Mutating a minibinder against a cyanobacterial TPR protein

The target is a tetratricopeptide TPR_2 repeat protein from Cyanobacteriota: MDLNPANVRAWINQGVTFREMGLYDLAVENFDIAGIIGNSLHERIYAERGRAYHLRGDWNCAVADYQNALELLALQPNLINYQQKVQSWLDELLDPSKNFLD

The starting design is a 63-residue minibinder: MSDQFERVYDSIAEQIYDLLRDPSVSPEVKRLLRRFYERLTEYKERMRRRSGERRRRRRRRRR

The predicted pose of the binder on its target:
Amino acid sequence: MDLNPANVRAWINQGVTFREMGLYDLAVENFDIAGIIGNSLHERIYAERGRAYHLRGDWNCAVADYQNALELLALQPNLINYQQKVQSWLDELLDPSKNFLD
Amino acid sequence: MSDQFERVYDSIAEQIYDLLRDPSVSPEVKRLLRRFYERLTEYKERMRRRSGERRRRRRRRRR
């Protein structure tokens, strides 16, 4: 099934809104639905779901999602600003000094 | 906070309603959308119960 890209963006945006509200479970579900209903924006779905996992404390899932997002973003040089943002999220998660001291 | 959640809830409900009526959407996806809507509604009811009942309880004052 391959729905209109506008539908995919709507589900991603709803997920981001839930994440901003601290409702990480609902955010992840929205990102999962975005990936099921469409066949586009996978780099954004991975990146944003990774951030929800990260903030929820699911660090292994967050690393996996961020790495998948960065692989797809490496093929899209027009998205360098977004790529740098996702890289900064991954760097934050992998910094052993922050993980241990906190 | 409650207003933002209500607006997102209404937006999702509208999108789910449209997708459930769309014949190109597979039955499997429709089932997942229904389950998500049920969970979302349960979360909404919990939020309403926490804030509304405590405040509404004090409304026993006739007016």
């Amino acid at each position: 099934m391959d729905l209109n890209p506008a539908n995919v963006r709507a589900w991603i945006n709803q997920g981001v809104t839930f994440r901003e509200m601290g409702l990480y479970d609902l955010a992840v579900e929205n990102f999962d639905i975005a990936g099921i209903i469409g066949n586009s924006l996978h780099e954004r779905i991975y990146a944003e779901r990774g951030r929800a996992y990260h903030l929820r404390g699911d660090w292994n899932c967050a690393v996996a999602d961020y790495q998948n997002a960065l692989e797809l973003l490496a093929l899209q040089p027009n998205l360098i600003n977004y790529q740098q943002k996702v890289q900064s999220w991954l760097d934050e998660l992998l910094d052993p000094s922050k993980n241990f001291l906190d | 906070m409650s207003d933002q959640f209500e607006r997102v809830y209404d937006s999702i409900a509208e999108q789910i309603y449209d997708l459930l009526r769309d014949p190109s959407v597979s039955p499997e996806v429709k089932r997942l959308l229904r389950r998500f809507y049920e969970r979302l509604t349960e979360y909404k009811e919990r939020m309403r119960r926490r804030s509304g009942e405590r405040r509404r309880r004090r409304r026993r004052r006739r007016r």

The site is mostly helical, with nonpolar target residues such as Trp11, Phe18, Leu26 and Ile33 alongside polar Gln14 and acidic Glu29. Two binder helices lie against it. All structures and binding effects described here are computed predictions, not laboratory measurements. Each trial mutates the current lead, meaning the best binder so far.

Q: Binder Met1 grazes target Met21, Gln15 hydrogen-bonds to target Trp11 and Gln14, Val29 touches target Met1 and Ile36, and Leu33 touches target Trp11 and Ile33. What follows from p.Met1Phe, p.Gln15Asn, p.Val29Phe and p.Leu33Val?

A: Predicted binding is weaker. Binder Phe29 reaches more nonpolar surface, but the shorter Asn15 loses the hydrogen bonds. No single mutation can be blamed.

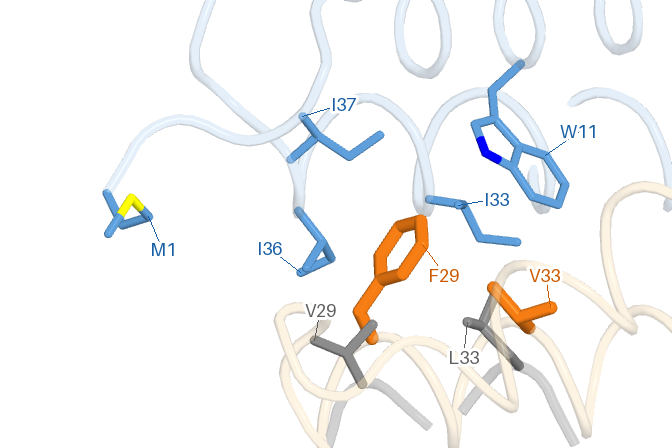
Mutations p.Val29Phe and p.Leu33Val near target Trp11, Ile33 and Ile36, with old side chains gray, new ones orange and target residues blue. Each close-up shows one of several predicted models, with close polar atoms joined by dashes; the description keeps to bonds found in a majority of the models.

Q: Binder Lys44, in helix 2, has no lasting target contact. What does p.Lys44Arg do?

A: It gives stronger predicted binding and is kept. Arginine makes no lasting contact either, and although binder Gln15 now rests against target Trp11, the contacts offer no clear explanation.

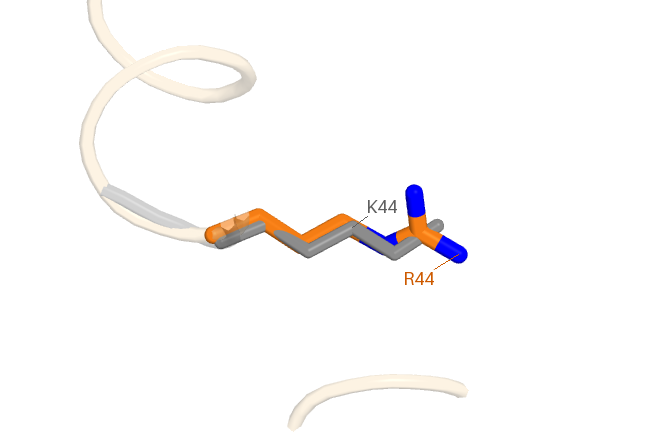
Mutation p.Lys44Arg, with no target residue near enough to draw.

Q: Binder Phe5 and Ile12 flank target Phe18, while binder Leu40 and Tyr43 meet target Leu26. How do p.Phe5Ile, p.Ile12Gln, p.Leu40Ile and p.Tyr43Leu fare?

A: Together they weaken predicted binding. Binder Gln12 hydrogen-bonds to target Gln14 and Asn30, but the other three positions lose nonpolar packing, which may outweigh those bonds.

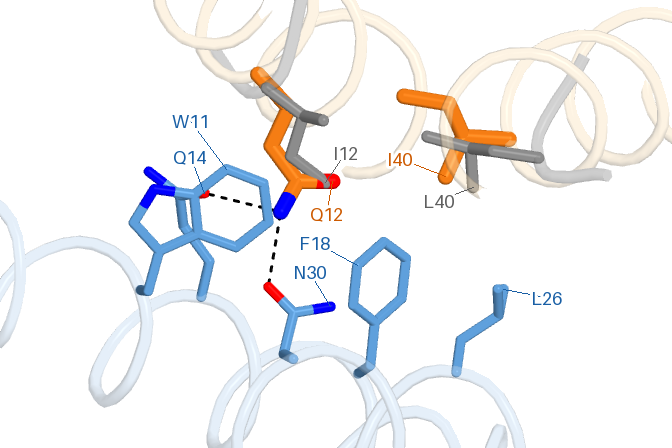
Mutations p.Ile12Gln and p.Leu40Ile with target Gln14, Phe18, Leu26 and Asn30.

Q: Binder Ile12 touches target Trp11, Gln14 and Phe18; binder Gln15 hydrogen-bonds to the first two. Binder Arg39 pairs with target Glu29, and Tyr43 covers target Leu23 and Leu26. What about p.Ile12Thr, p.Gln15Asp, p.Arg39Lys and p.Tyr43Gln?

A: Predicted binding is stronger, and all four carry forward. Binder Thr12 and Asp15 touch target Trp11, while binder Lys39 keeps the salt bridge and Gln43 the leucine contacts. Binder Phe36 gains target Leu26 and Asn30, and Leu40 gains target Phe18, so helix 2 may sit more snugly.

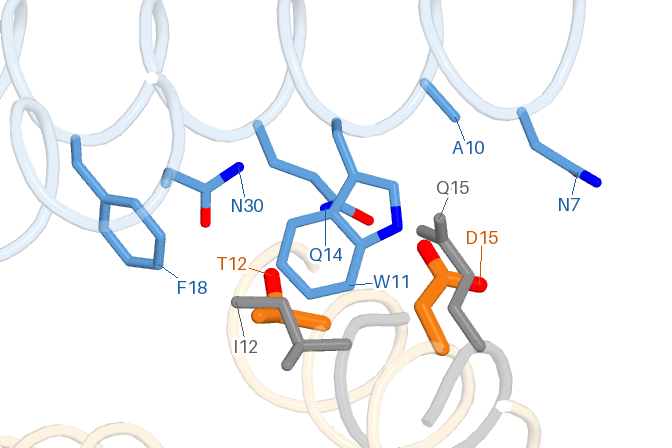
Mutations p.Ile12Thr and p.Gln15Asp with target Trp11, Gln14 and Phe18.

Q: Binder Asp15, in helix 1, rests against target Trp11. What happens with p.Asp15Tyr?

A: Modelled binding weakens. Tyrosine still touches target Trp11, but binder Ile16 loses that contact, suggesting that the ring disturbs neighboring packing.

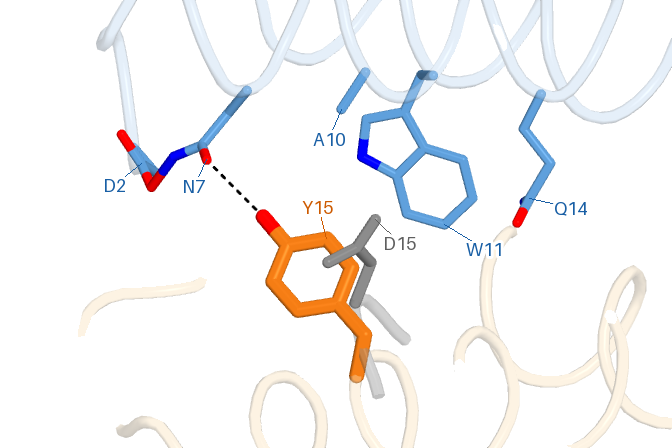
Mutation p.Asp15Tyr beside target Ala10, Trp11 and Gln14.

Q: Binder Thr12 and Asp15 touch target Trp11, Leu33 touches target Ile33, and Phe36 spans target Trp11, Leu26, Glu29, Asn30 and Ile33. What comes of p.Thr12Ser, p.Asp15Tyr, p.Leu33Ile and p.Phe36Ile?

A: Predicted binding is far weaker. Binder Ile36 misses target Leu26, and binder Ile16 leaves target Trp11. Losing the broad phenyl ring may contribute, though p.Asp15Tyr is also unfavorable alone.

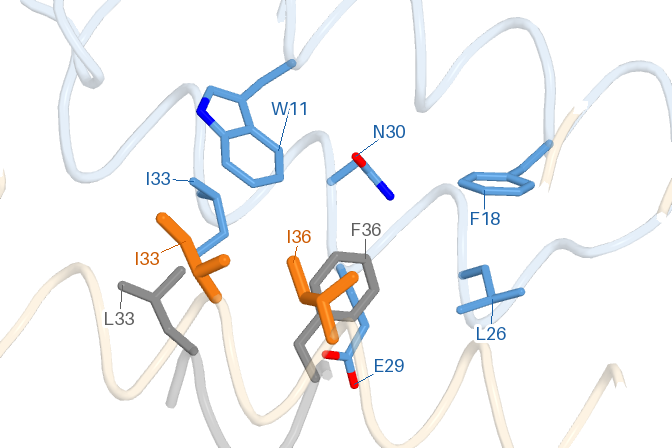
Mutations p.Phe36Ile and p.Leu33Ile with target Trp11, Leu26 and Ile33.

Q: Binder Thr12, in helix 1, contacts target Trp11. How does p.Thr12Tyr fare?

A: The result is much weaker predicted binding. Tyrosine lies against target Gln14, while binder Asp15, Ile16 and Leu19 all lose target Trp11. The ring is probably too bulky here.

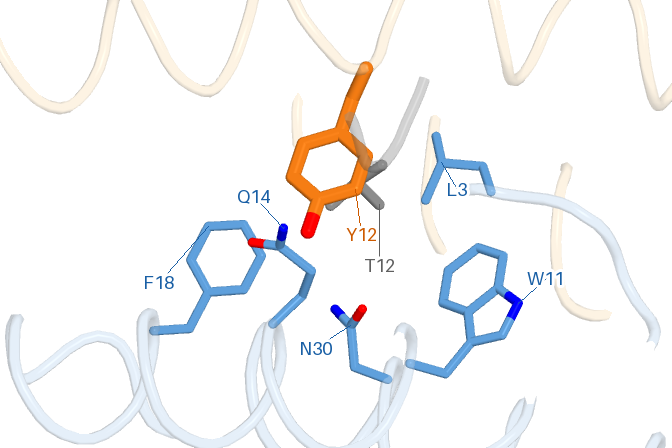
Mutation p.Thr12Tyr among target Trp11, Gln14 and Phe18.

Q: Binder Ser2 and Asp22 lack stable contacts, Gln4 touches target Met21, and Phe36 reaches from target Trp11 to Leu26. What follows from p.Ser2Val, p.Gln4Tyr, p.Asp22Tyr and p.Phe36Met?

A: Binding is predicted to be far weaker. The tyrosines add peripheral contacts, but binder Met36 loses target Trp11 and Asn30. A flexible chain may substitute poorly for the flat ring, although this trial does not isolate it.

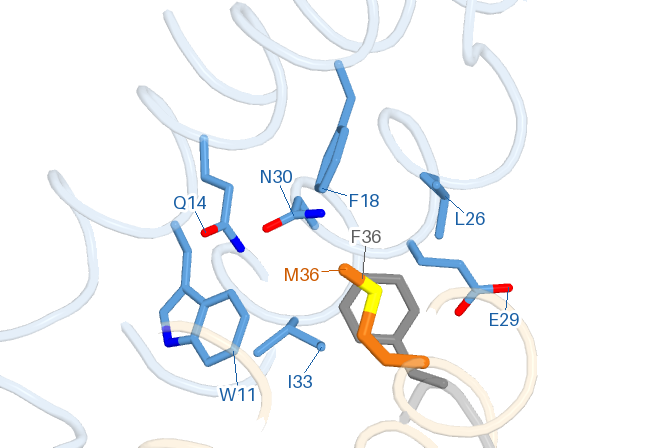
Mutation p.Phe36Met with target Trp11, Leu26, Asn30 and Ile33.

Q: In the current lead, Thr12 still touches target Trp11. What does the reversal p.Thr12Ile do?

A: Predicted binding is about the same, so threonine stays. Isoleucine contacts target Gln14 and Phe18 instead. Both compact, branched residues seem to fit, suggesting that threonine alone does not explain the earlier four-mutation gain.

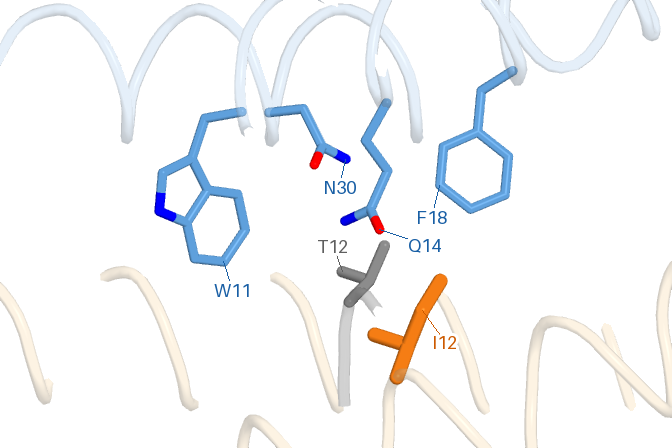
Mutation p.Thr12Ile among target Trp11, Gln14 and Phe18.

Q: Binder Lys39, in helix 2, forms a salt bridge with target Glu29. What about p.Lys39Ile?

A: Weaker predicted binding results. Isoleucine touches target Leu26 and Glu29 but cannot pair with a charge, which probably accounts for the loss.

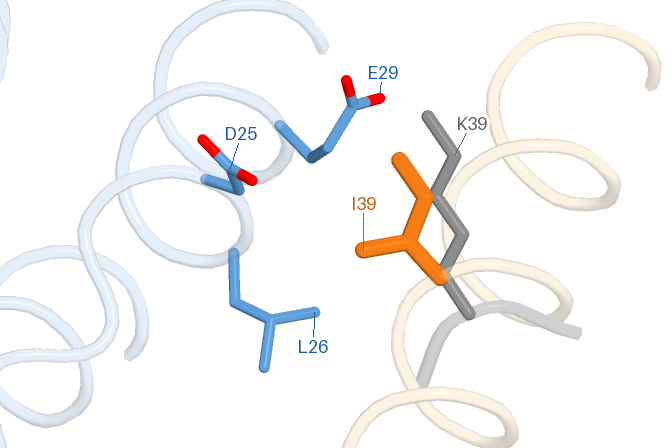
Mutation p.Lys39Ile near target Asp25, Leu26 and Glu29.

Q: Binder Val8 touches target Gln14, Thr17 and Phe18, and loop residue Val25 touches target Met1. Binder Phe36 spans the site's center, and Lys39 pairs with target Glu29. How do p.Val8Phe, p.Val25Arg, p.Phe36Ile and p.Lys39Ile fare?

A: Predicted binding is much weaker, and the binder sits differently. Its Phe8 shifts toward target Trp11, its Arg25 finds no stable partner, and the salt bridge disappears. Changing several anchors together may undo the original fit.

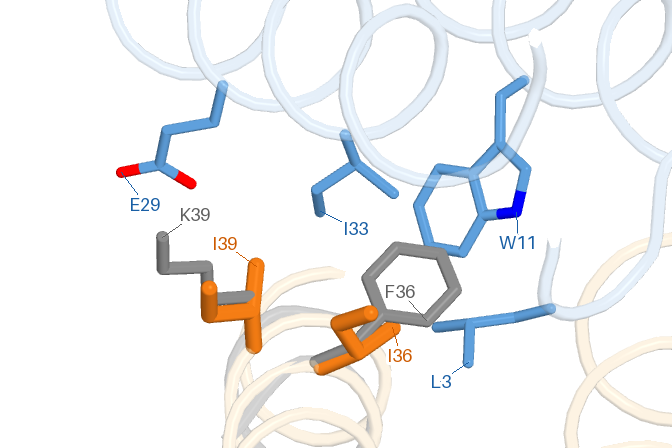
Mutations p.Phe36Ile and p.Lys39Ile near target Trp11, Glu29 and Ile33, with the old binder overlaid on the new pose.

Q: Binder Val8 and Leu40 both meet target Phe18. In the binder's loop, Asp22 has no regular partner and Ser24 brushes target Met1. What happens with p.Val8Gln, p.Asp22Trp, p.Ser24Met and p.Leu40Val?

A: The model predicts weaker binding. Neither new loop residue engages, binder Val40 keeps the leucine's partners, and Gln8 trades target Gln14 for Met21. Binder Ile16 loses target Trp11, which may contribute.

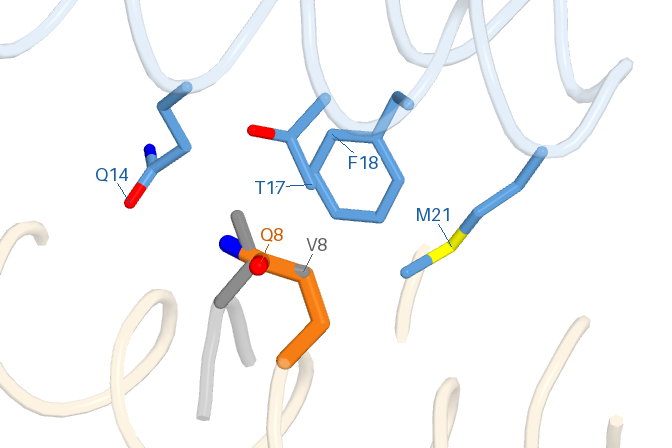
Mutation p.Val8Gln with target Gln14, Thr17, Phe18 and Met21.

Q: Binder Ser11, in helix 1, hydrogen-bonds to target Gln14. What does p.Ser11Thr do?

A: Predicted binding is essentially unchanged, and serine stays. Threonine only grazes target Gln14, so that hydrogen bond seems dispensable.

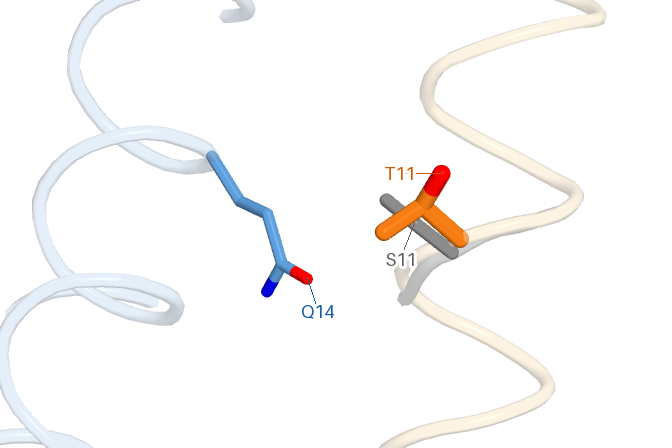
Mutation p.Ser11Thr beside target Gln14.

Q: Binder Leu40, in helix 2, lies against target Phe18 and Leu26. What comes of p.Leu40Tyr?

A: Predicted binding becomes far weaker. Tyrosine keeps both partners, but binder Gln4, Phe5 and Val8 each lose packing. The larger side chain may displace helix 1.

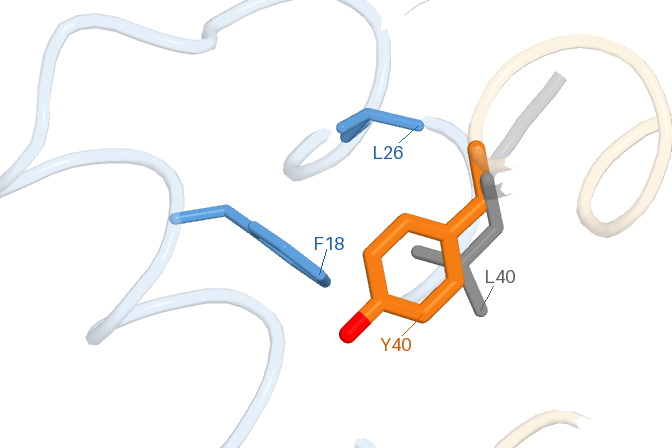
Mutation p.Leu40Tyr against target Phe18 and Leu26.

Q: Binder Leu32, in helix 2, just brushes target Ile36. How does p.Leu32Arg fare?

A: Predicted binding is stronger, making this the current lead. Arginine forms salt bridges with target Glu29 and Asp32 and lies along target Ile33 and Ile36. Its long stem and positive tip appear to suit this border between nonpolar and acidic surface.

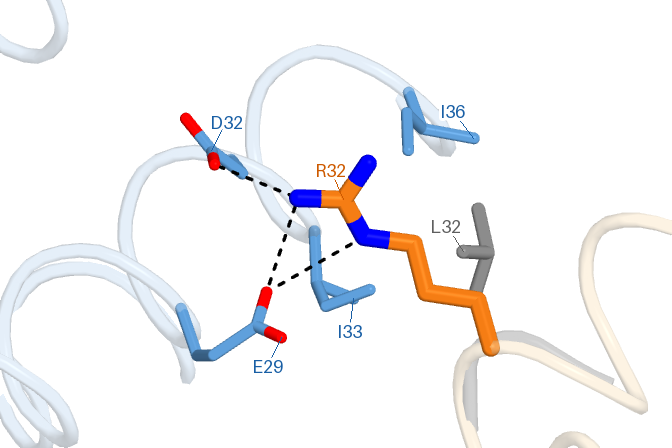
Mutation p.Leu32Arg with target Glu29, Asp32, Ile33 and Ile36.

Q: Binder Ile16, in helix 1, rests on target Trp11. What follows from p.Ile16Arg?

A: Much weaker binding is predicted. Arginine holds no lasting target contact, probably because its charge suits this spot poorly, leaving the tryptophan without a nonpolar partner here.

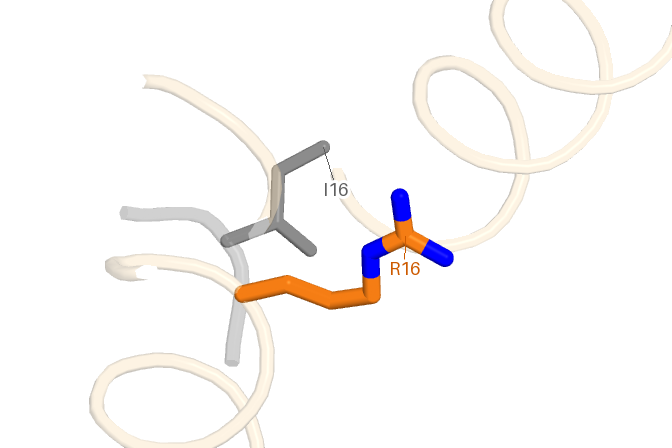
Mutation p.Ile16Arg, with the old binder overlaid on the new pose and no target residue near enough to draw.

Q: Binder Ser11 touches and hydrogen-bonds to target Gln14. What about p.Ser11Lys?

A: Predicted binding hardly moves, and serine remains. Lysine keeps both interactions, suggesting that this position has room for a longer polar residue.

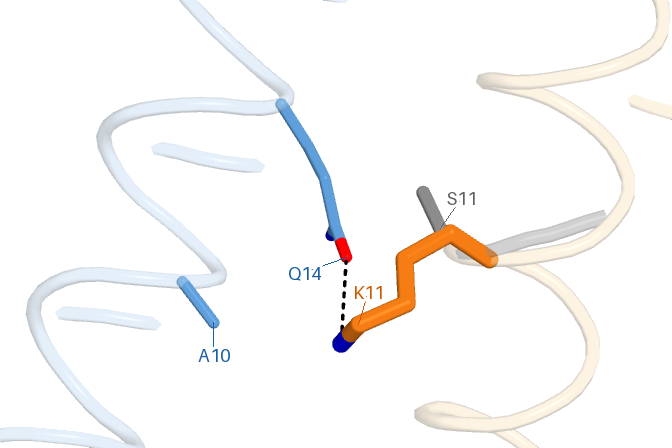
Mutation p.Ser11Lys near target Ala10 and Gln14.

Q: Binder Val8 and Ser11 meet target Gln14, Phe36 spans target Trp11 and Leu26, and Lys39 pairs with target Glu29. What happens with p.Val8Tyr, p.Ser11Gly, p.Phe36Ile and p.Lys39Ser?

A: Predicted binding is far weaker. The binder cannot be placed reliably, so its new contacts are unknown. Crowding, a helix loosened by glycine, and loss of the phenyl ring and positive charge are all possible causes.

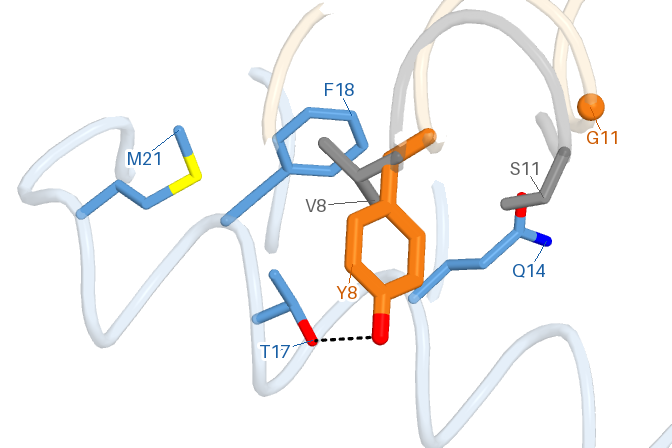
Mutations p.Val8Tyr and p.Ser11Gly with target Gln14, Thr17, Phe18 and Met21.

The best design carries p.Ile12Thr, p.Gln15Asp, p.Leu32Arg, p.Arg39Lys, p.Tyr43Gln and p.Lys44Arg. Its interface is confidently modelled, and its predicted binding is far stronger than that of the start. Its sequence is: MSDQFERVYDSTAEDIYDLLRDPSVSPEVKRRLRRFYEKLTEQRERMRRRSGERRRRRRRRRR

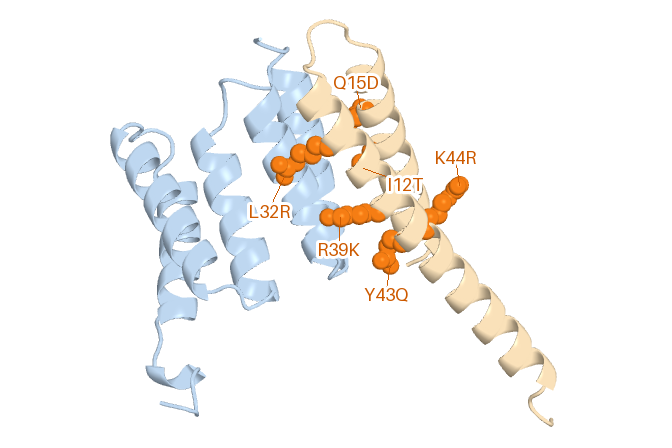
The final complex, with the target pale blue, the binder pale orange and side chains that differ from the start as orange spheres.

The predictions favor a binder that covers this target's nonpolar surface with closely fitting side chains. Binder Ile16, Leu19 and an aromatic Phe36 surround target Trp11, while binder Phe5, Val8 and Leu40 cover target Phe18. Every design replacing binder Phe36 has much weaker predicted binding, although each carries other mutations too. Positive residues at binder positions 32 and 39 are favored opposite the acidic patch of target Glu29 and Asp32. Binder position 12 suits compact threonine or isoleucine, and position 11 tolerates several polar residues.

The predictions argue against tyrosine at binder positions 12, 15 and 40, arginine at 16, and giving up the salt bridge at 39. Extra bulk appears costly here when it pulls neighboring binder residues away from target Trp11 or Phe18.